Mutating a nanobody against chorismate mutase

The nanobody in this study covers a loop-rich surface of chorismate mutase. The patch joins the end of a strand near the start of the enzyme's chain, a loop further along, and a short helical stretch near the C-terminus. Its side chains are a mixture of hydrophobic and polar ones. All structures and binding effects described here come from computation, and none has been measured.

Target sequence: MPVRGIRGATTVACDQQQDVLASTSELLEQMQRVNSFALPEIAAVLFTATSDIHSVFPARAARNMGWGQVPLLCFQEVETEGALPLCIRILILWNTDLNQDQIKHVYLHGAEILRPDLISE

Starting nanobody (VHH, 119 residues): QVQLVESGGGLVQAGGSLRLSCAASGSISDVRVNGWYRQAPGKQRELVAAIFSNGATNYADSVKGRFTISRDNAKNTVYLQMNSLKPGDTAVYYCNLLLLDGKRLYEYWGQGTQVTVSS

The two are predicted to dock like this:
Amino acid sequence: MPVRGIRGATTVACDQQQDVLASTSELLEQMQRVNSFALPEIAAVLFTATSDIHSVFPARAARNMGWGQVPLLCFQEVETEGALPLCIRILILWNTDLNQDQIKHVYLHGAEILRPDLISE
Amino acid sequence: QVQLVESGGGLVQAGGSLRLSCAASGSISDVRVNGWYRQAPGKQRELVAAIFSNGATNYADSVKGRFTISRDNAKNTVYLQMNSLKPGDTAVYYCNLLLLDGKRLYEYWGQGTQVTVSS
């Protein structure tokens, strides 16, 4: 059974714990809904946050949703000039027989500009 | 509060050109991203082009080389020059603006302008 990556991204209205947790939970719920994965199938969830987010670890949203047995790790996003502010990205590593082109990625709110079909450099 | 008003849509024959404008009014502070989305009947809304605060631009593959986004910061107006139009470009085009005001991020949408490309 291969491992596939599920990408997700969203923006947060401001750097407050309730806003960070609510936006992260919304993103995780949508990623699970559109892919229909079960938690025992998840190898890990990796989170990044832009440097303007430091009120809470986004991974707490996953623990609050009952994902406590899933390995979770948070990172600071690479800082670049002109990058999208107040942005949370998620990479879910999923044990599944699906092909990578069958995986449904999720981009919410201001992060819709990060969709792969739009990034041509 | 910010209001976005699109203009410049209409009916054009394939191969023709249109220029869309979107003027932002109200309390405009730190513009982070200004862009154009479109939605054709029965399809999901898609990003067409965006311009970032540092001047960088992104384009959908389907429009790259044909469309050009630009922004006049003094007028708080974003433009979309659409050349070599195809019937597949027919959609309602929406202006989008992402602002950072203090430490809070705000997103605004226009009402949309119809672009119809006839063969």

Residues are numbered sequentially along each chain, not by an antibody scheme. In the starting model, the nanobody's CDR3 holds the target's T11, A13, C14 and L86 through L105 and R104. Binder residues V33, L47 and F52 gather around the target's I113, with L47 also reaching L118. Binder R32 rests on the target's P85, binder N54 meets E81 and G82, and framework R45 forms a salt bridge with the target's E112. Each step applies a mutation to the running best and is compared with it.

1. R32N, in CDR1, scores about level with the starting design. The arginine lies against the target's P85, whereas the shorter asparagine keeps no steady contact with the target. Losing this packing costs nothing evident, which suggests that it contributes little in this setting. The starting design remains the running best.

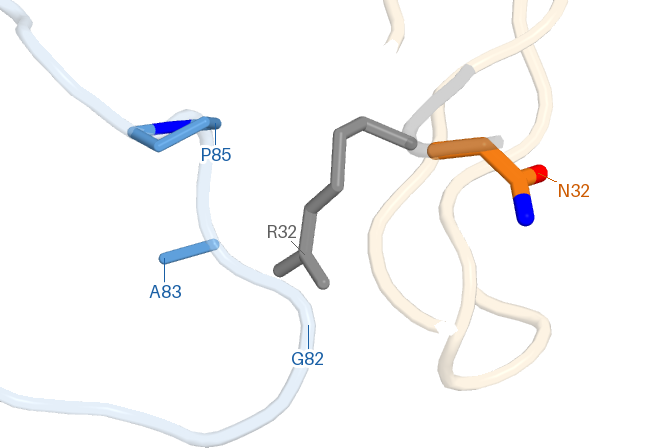
R32N beside the target's G82, A83 and P85, with the old side chain in gray, the new one in orange and target residues in blue. Throughout, dashed lines are the polar contacts of just the one model drawn; the text counts only contacts that most of the models share.

2. With L105T, in CDR3, predicted affinity falls sharply. The leucine packs against the target's T11, A13 and L86, and its backbone hydrogen-bonds to that of A13. The threonine variant cannot be placed on the target with confidence. A shorter, partly polar side chain probably leaves much of this hydrophobic spot unfilled, so the leucine stays.

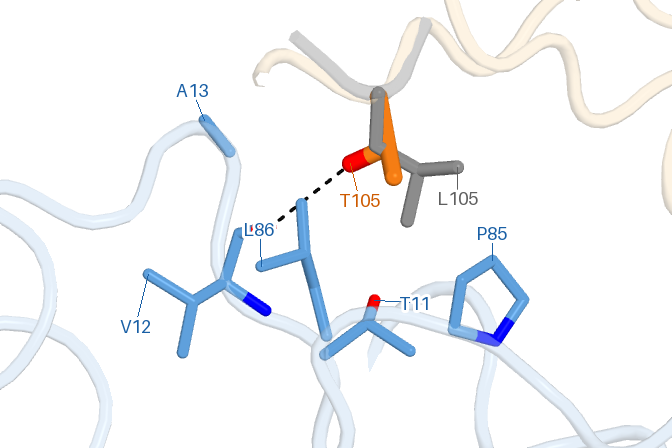
L105T with the target's T11, V12, A13, P85 and L86.

3. L105I is far inferior by the score and is dropped. Isoleucine matches leucine in size and hydrophobicity, yet no reliable complex emerges. It branches one carbon closer to the backbone, which may spoil the fit among the target's T11, A13 and L86 or strain the hydrogen bond to A13. Hydrophobicity alone appears insufficient here.

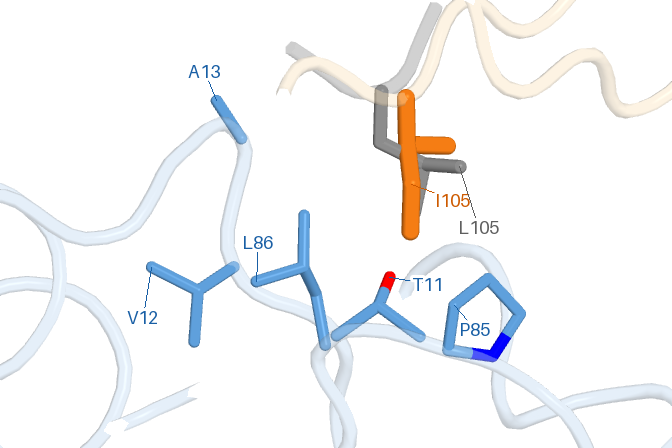
L105I among target residues T11, V12, A13, P85 and L86.

4. Computed binding goes down with L105M, plainly but less steeply than with threonine or isoleucine. Methionine is hydrophobic and flexible, so it might imitate part of leucine's packing against the target's T11, A13 and L86. Its binding mode is too uncertain to confirm that, and the running best keeps leucine.

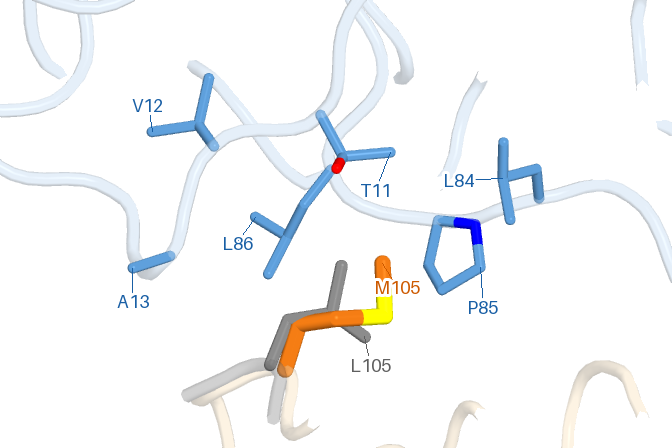
L105M near the target's T11, V12, A13 and L84 to L86.

5. L100P, also in CDR3, scores far below the running best. The original leucine only grazes the target's L86, and the proline variant has no dependable placement. Proline restricts the backbone and removes its amide hydrogen, so a distorted CDR3 is possible, as is a simple loss of hydrophobic bulk. The mutation is discarded.

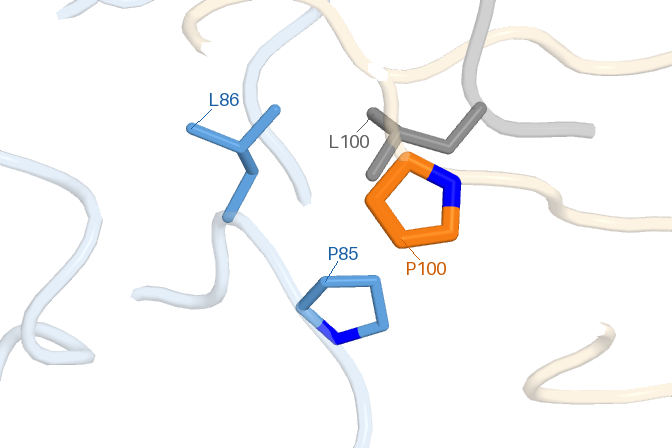
L100P beside the target's P85 and L86.

6. L100S brings a large fall in predicted affinity and is set aside. Serine lacks proline's backbone restrictions, but the complex is again unresolved. Both replacements remove leucine's bulky side chain. Its faint contact with the target's L86 hardly explains such losses, so it may also support the shape of CDR3.

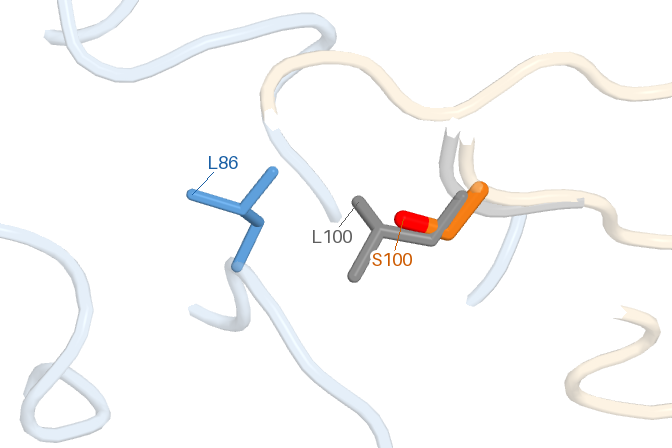
L100S with the target's L86.

7. For E107W, later in CDR3, computed binding drops steeply. The glutamate sits at the edge of the interface, brushing the target's H109 and G110. Tryptophan removes the charge and adds a large rigid ring, leaving the nanobody's position uncertain. Crowding is plausible, but the contacts do not identify a cause. Glutamate is retained.

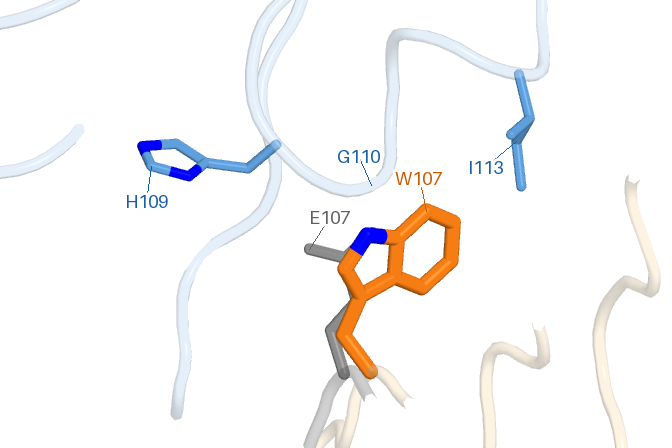
E107W near the target's H109, G110 and I113.

8. L98H, near the start of CDR3, is much inferior by the score. The leucine makes only glancing contact with the target's L84, and the histidine variant yields no trustworthy arrangement. A polar ring may be poorly suited to a position next to a hydrophobic target side chain. The running best is unchanged.

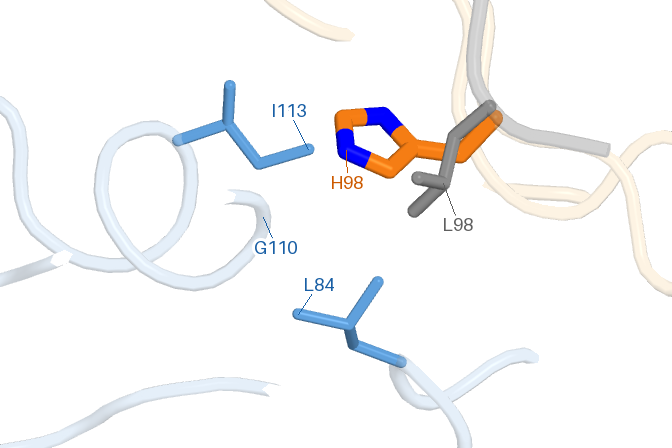
L98H with the target's L84, G110 and I113.

9. L105F scores far below the running best and is not kept. Phenylalanine preserves hydrophobic character, but the model cannot settle on a bound position. Its broad, flat ring probably fits poorly where leucine nestles among the target's T11, A13 and L86, in keeping with a site that selects for shape.

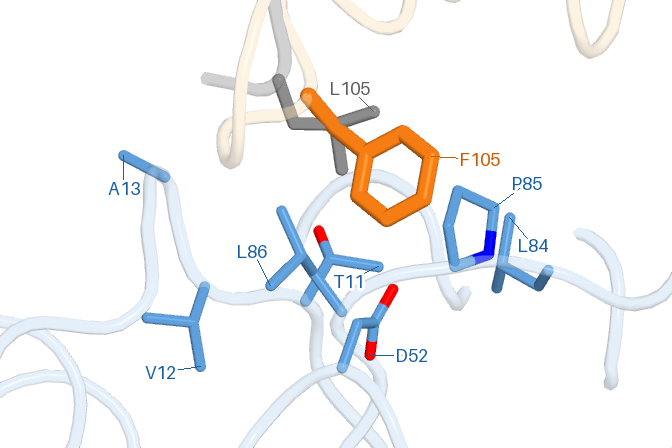
The L105F variant laid onto the earlier design's pose, with the target's T11 to A13, D52 and L84 to L86.

10. Predicted affinity falls a long way with L98T. As with histidine, leucine's light touch on the target's L84 gives way to an ill-defined complex. Both a small polar side chain and a polar ring fare badly, so position 98 seems to need leucine's nonpolar shape, perhaps partly to support the binder's own loop. L98 stays.

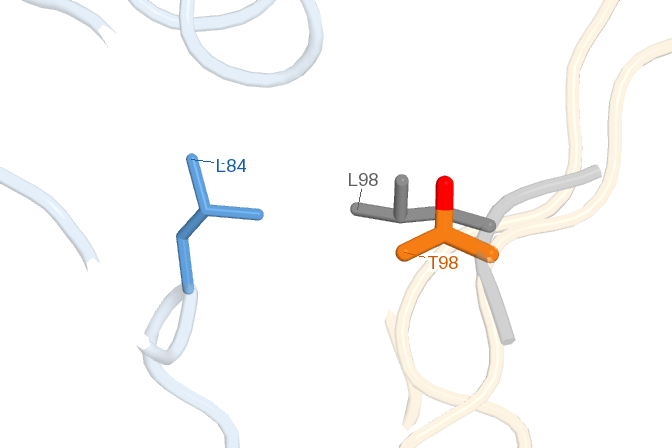
L98T beside the target's L84.

11. K103D, in CDR3, sends computed binding sharply down. The lysine skims the target's A13, C14, D15 and L86, while the aspartate variant has no well-defined pose. Reversing the charge near the acidic D15 could introduce repulsion, although no salt bridge is seen with lysine and an altered loop shape is also possible. The mutation is rejected.

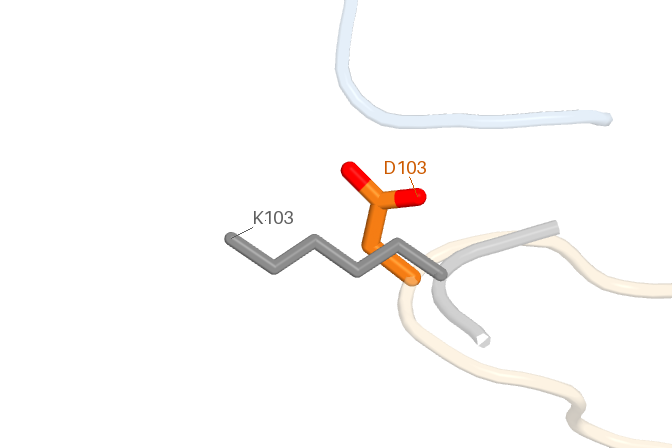
K103D, with no target residue close enough to be drawn.

12. L105S is inferior by the score, and by a wide margin. Serine is small and polar, offering little to replace leucine's packing on the target's T11, A13 and L86, and no credible pose results. It can in principle make the same backbone hydrogen bond to A13, which suggests that this bond needs a fitting side chain alongside it. Leucine remains.

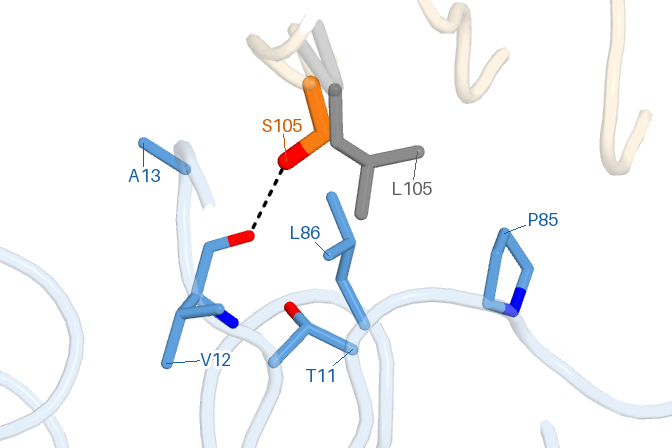
L105S with target residues T11, V12, A13, P85 and L86.

13. With N58R, in CDR2, predicted affinity rises clearly. The asparagine only just reaches the target's I113 and L118. Arginine packs along L118 and S120 and hydrogen-bonds to S120, a good use of its long aliphatic stem and polar tip. Its neighbours engage too: binder T57 and Y59 form backbone-to-backbone hydrogen bonds with the target's E121 and I119, respectively, and Y59 packs on E121. Meanwhile, binder N54 loses its hydrogen bond to the E81 backbone and its packing on G82. The likely reading is that securing the target's C-terminal tail outweighs those losses. The N58R design becomes the running best.

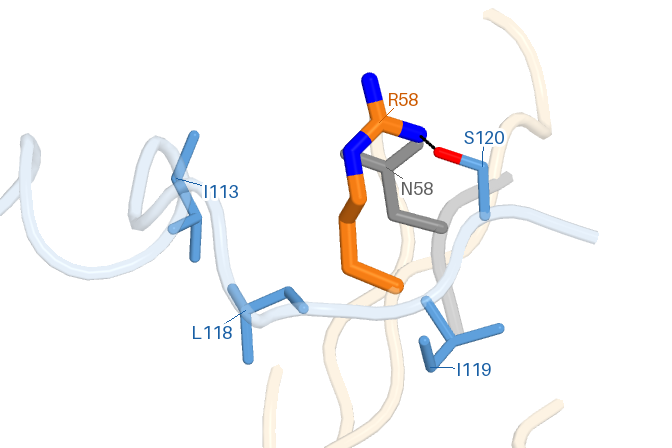
N58R with the target's I113, L118, I119 and S120.

14. L105Y, made on the design carrying R58, scores far below it. Leucine's contacts with the target's T11, A13 and L86 are replaced by an uncertain binding mode. Tyrosine, like phenylalanine, probably has the wrong shape for this spot, and the new hold on the tail does not compensate. The mutation is dropped.

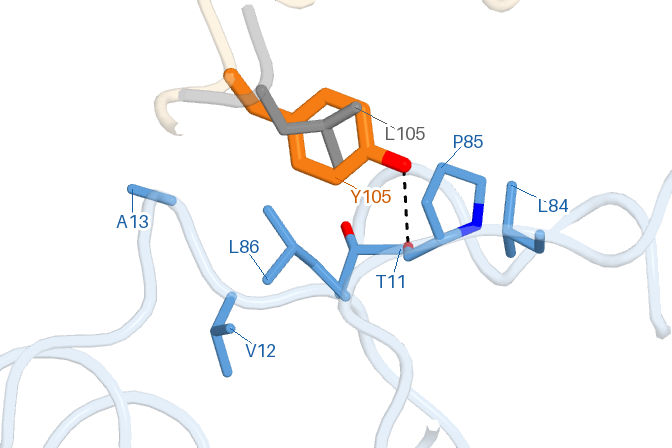
L105Y near the target's T11, V12, A13 and L84 to L86.

15. S53A, in CDR2, leaves computed binding about the same. Neither serine nor alanine touches the target steadily, so the hydroxyl appears dispensable. Binder T57 gains a hydrogen bond to the backbone of the target's E121, without a noticeable benefit. The running best keeps serine.

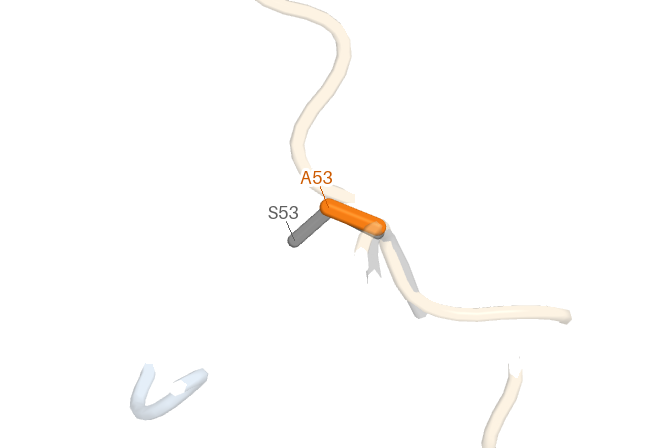
S53A, which has no target residue near enough to show.

16. T57V, also in CDR2, is roughly equal to the running best by the score. Valine resembles threonine in shape, preserves the backbone hydrogen bond with the target's E121 and adds packing against that residue. The position seems to work mainly through its main chain, which both residues supply. The mutation is not carried forward.

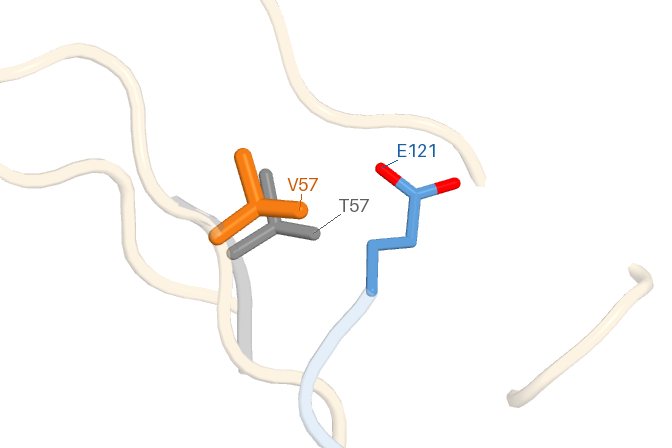
T57V beside the target's E121.

17. Predicted affinity holds about steady with Y59D, in CDR2. The backbone hydrogen bond with the target's I119 survives, while tyrosine's packing on E121 is replaced by a negative charge close to that glutamate. The expected repulsion has no evident cost, perhaps because the end of the chain is flexible and exposed to water. Here too the backbone seems to matter most, and Y59 stays.

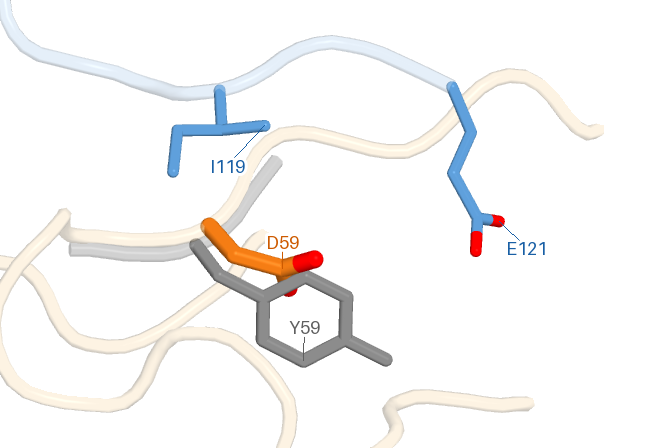
Y59D with the target's I119 and E121.

18. A50L, at the start of CDR2, makes computed binding go far down. Alanine lightly touches the target's I113, but the leucine variant cannot be positioned reliably. With binder V33, L47 and F52 already surrounding I113, there is probably no room for a larger side chain. A light contact need not mean an empty space. Alanine is retained.

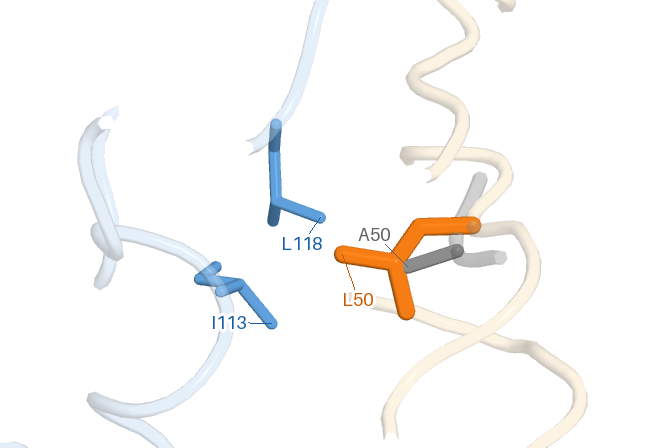
A50L near the target's I113 and L118.

19. F52N, in CDR2, scores far above the running best. Phenylalanine packs on the target's I113, whereas asparagine gives up that contact and merely brushes G82. These contacts do not explain the gain. A smaller, polar side chain may relieve crowding or sit more comfortably beside the loop containing G82, but that is an inference. F52N is carried forward.

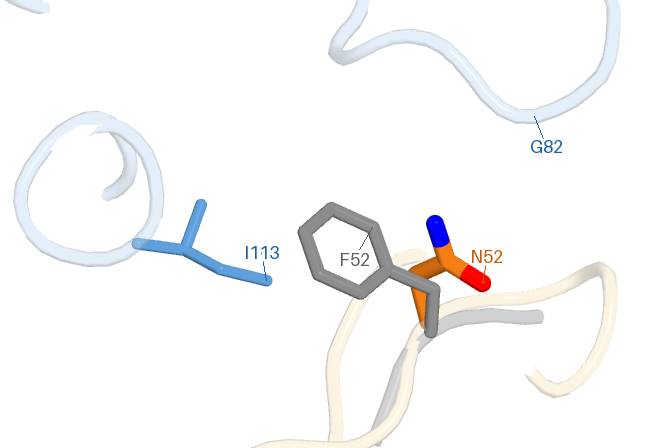
F52N with the target's G82 and I113.

The best design overall is N58R+F52N. Its predicted affinity is far above that of the starting nanobody, and its modelled interface is moderately confident.

Final sequence: QVQLVESGGGLVQAGGSLRLSCAASGSISDVRVNGWYRQAPGKQRELVAAINSNGATRYADSVKGRFTISRDNAKNTVYLQMNSLKPGDTAVYYCNLLLLDGKRLYEYWGQGTQVTVSS

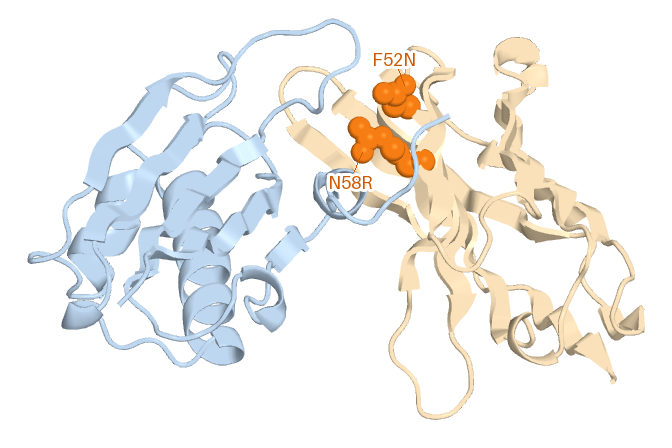
The whole final complex, with the target in pale blue, the binder in pale orange and the side chains that differ from the start as orange spheres.

The predictions favor a binder that holds this target at three places. At the target's T11, A13 and L86, they call for leucine at binder position 105, with its backbone bonded to A13 and R104 packed on C14 beside it. Smaller, aromatic and differently branched replacements all bring large predicted losses, and methionine a plain one. The rest of CDR3 is best left with K103, E107, L98 and L100, the last two packing on the target's G110 and P85 in the final model.

Around the target's E112 and I113, the favored arrangement uses the aliphatic side chains of binder V33 and L47, with Y37 hydrogen-bonding to E112. Position 50 prefers alanine to leucine, and position 52 prefers a small polar asparagine to phenylalanine.

Along the target's tail, the predictions favor a long arginine at binder position 58. In the final model it packs on L118 and S120 and hydrogen-bonds to both S120 and the I113 backbone, while framework K64 rests on I119. Positions 57 and 59 add backbone hydrogen bonds and tolerate the side-chain changes tried, as do positions 32 and 53. The changes to avoid are reshaping L105, replacing the other CDR3 leucines with polar residues or proline, putting an acid at 103, and adding bulk at 50 or 107.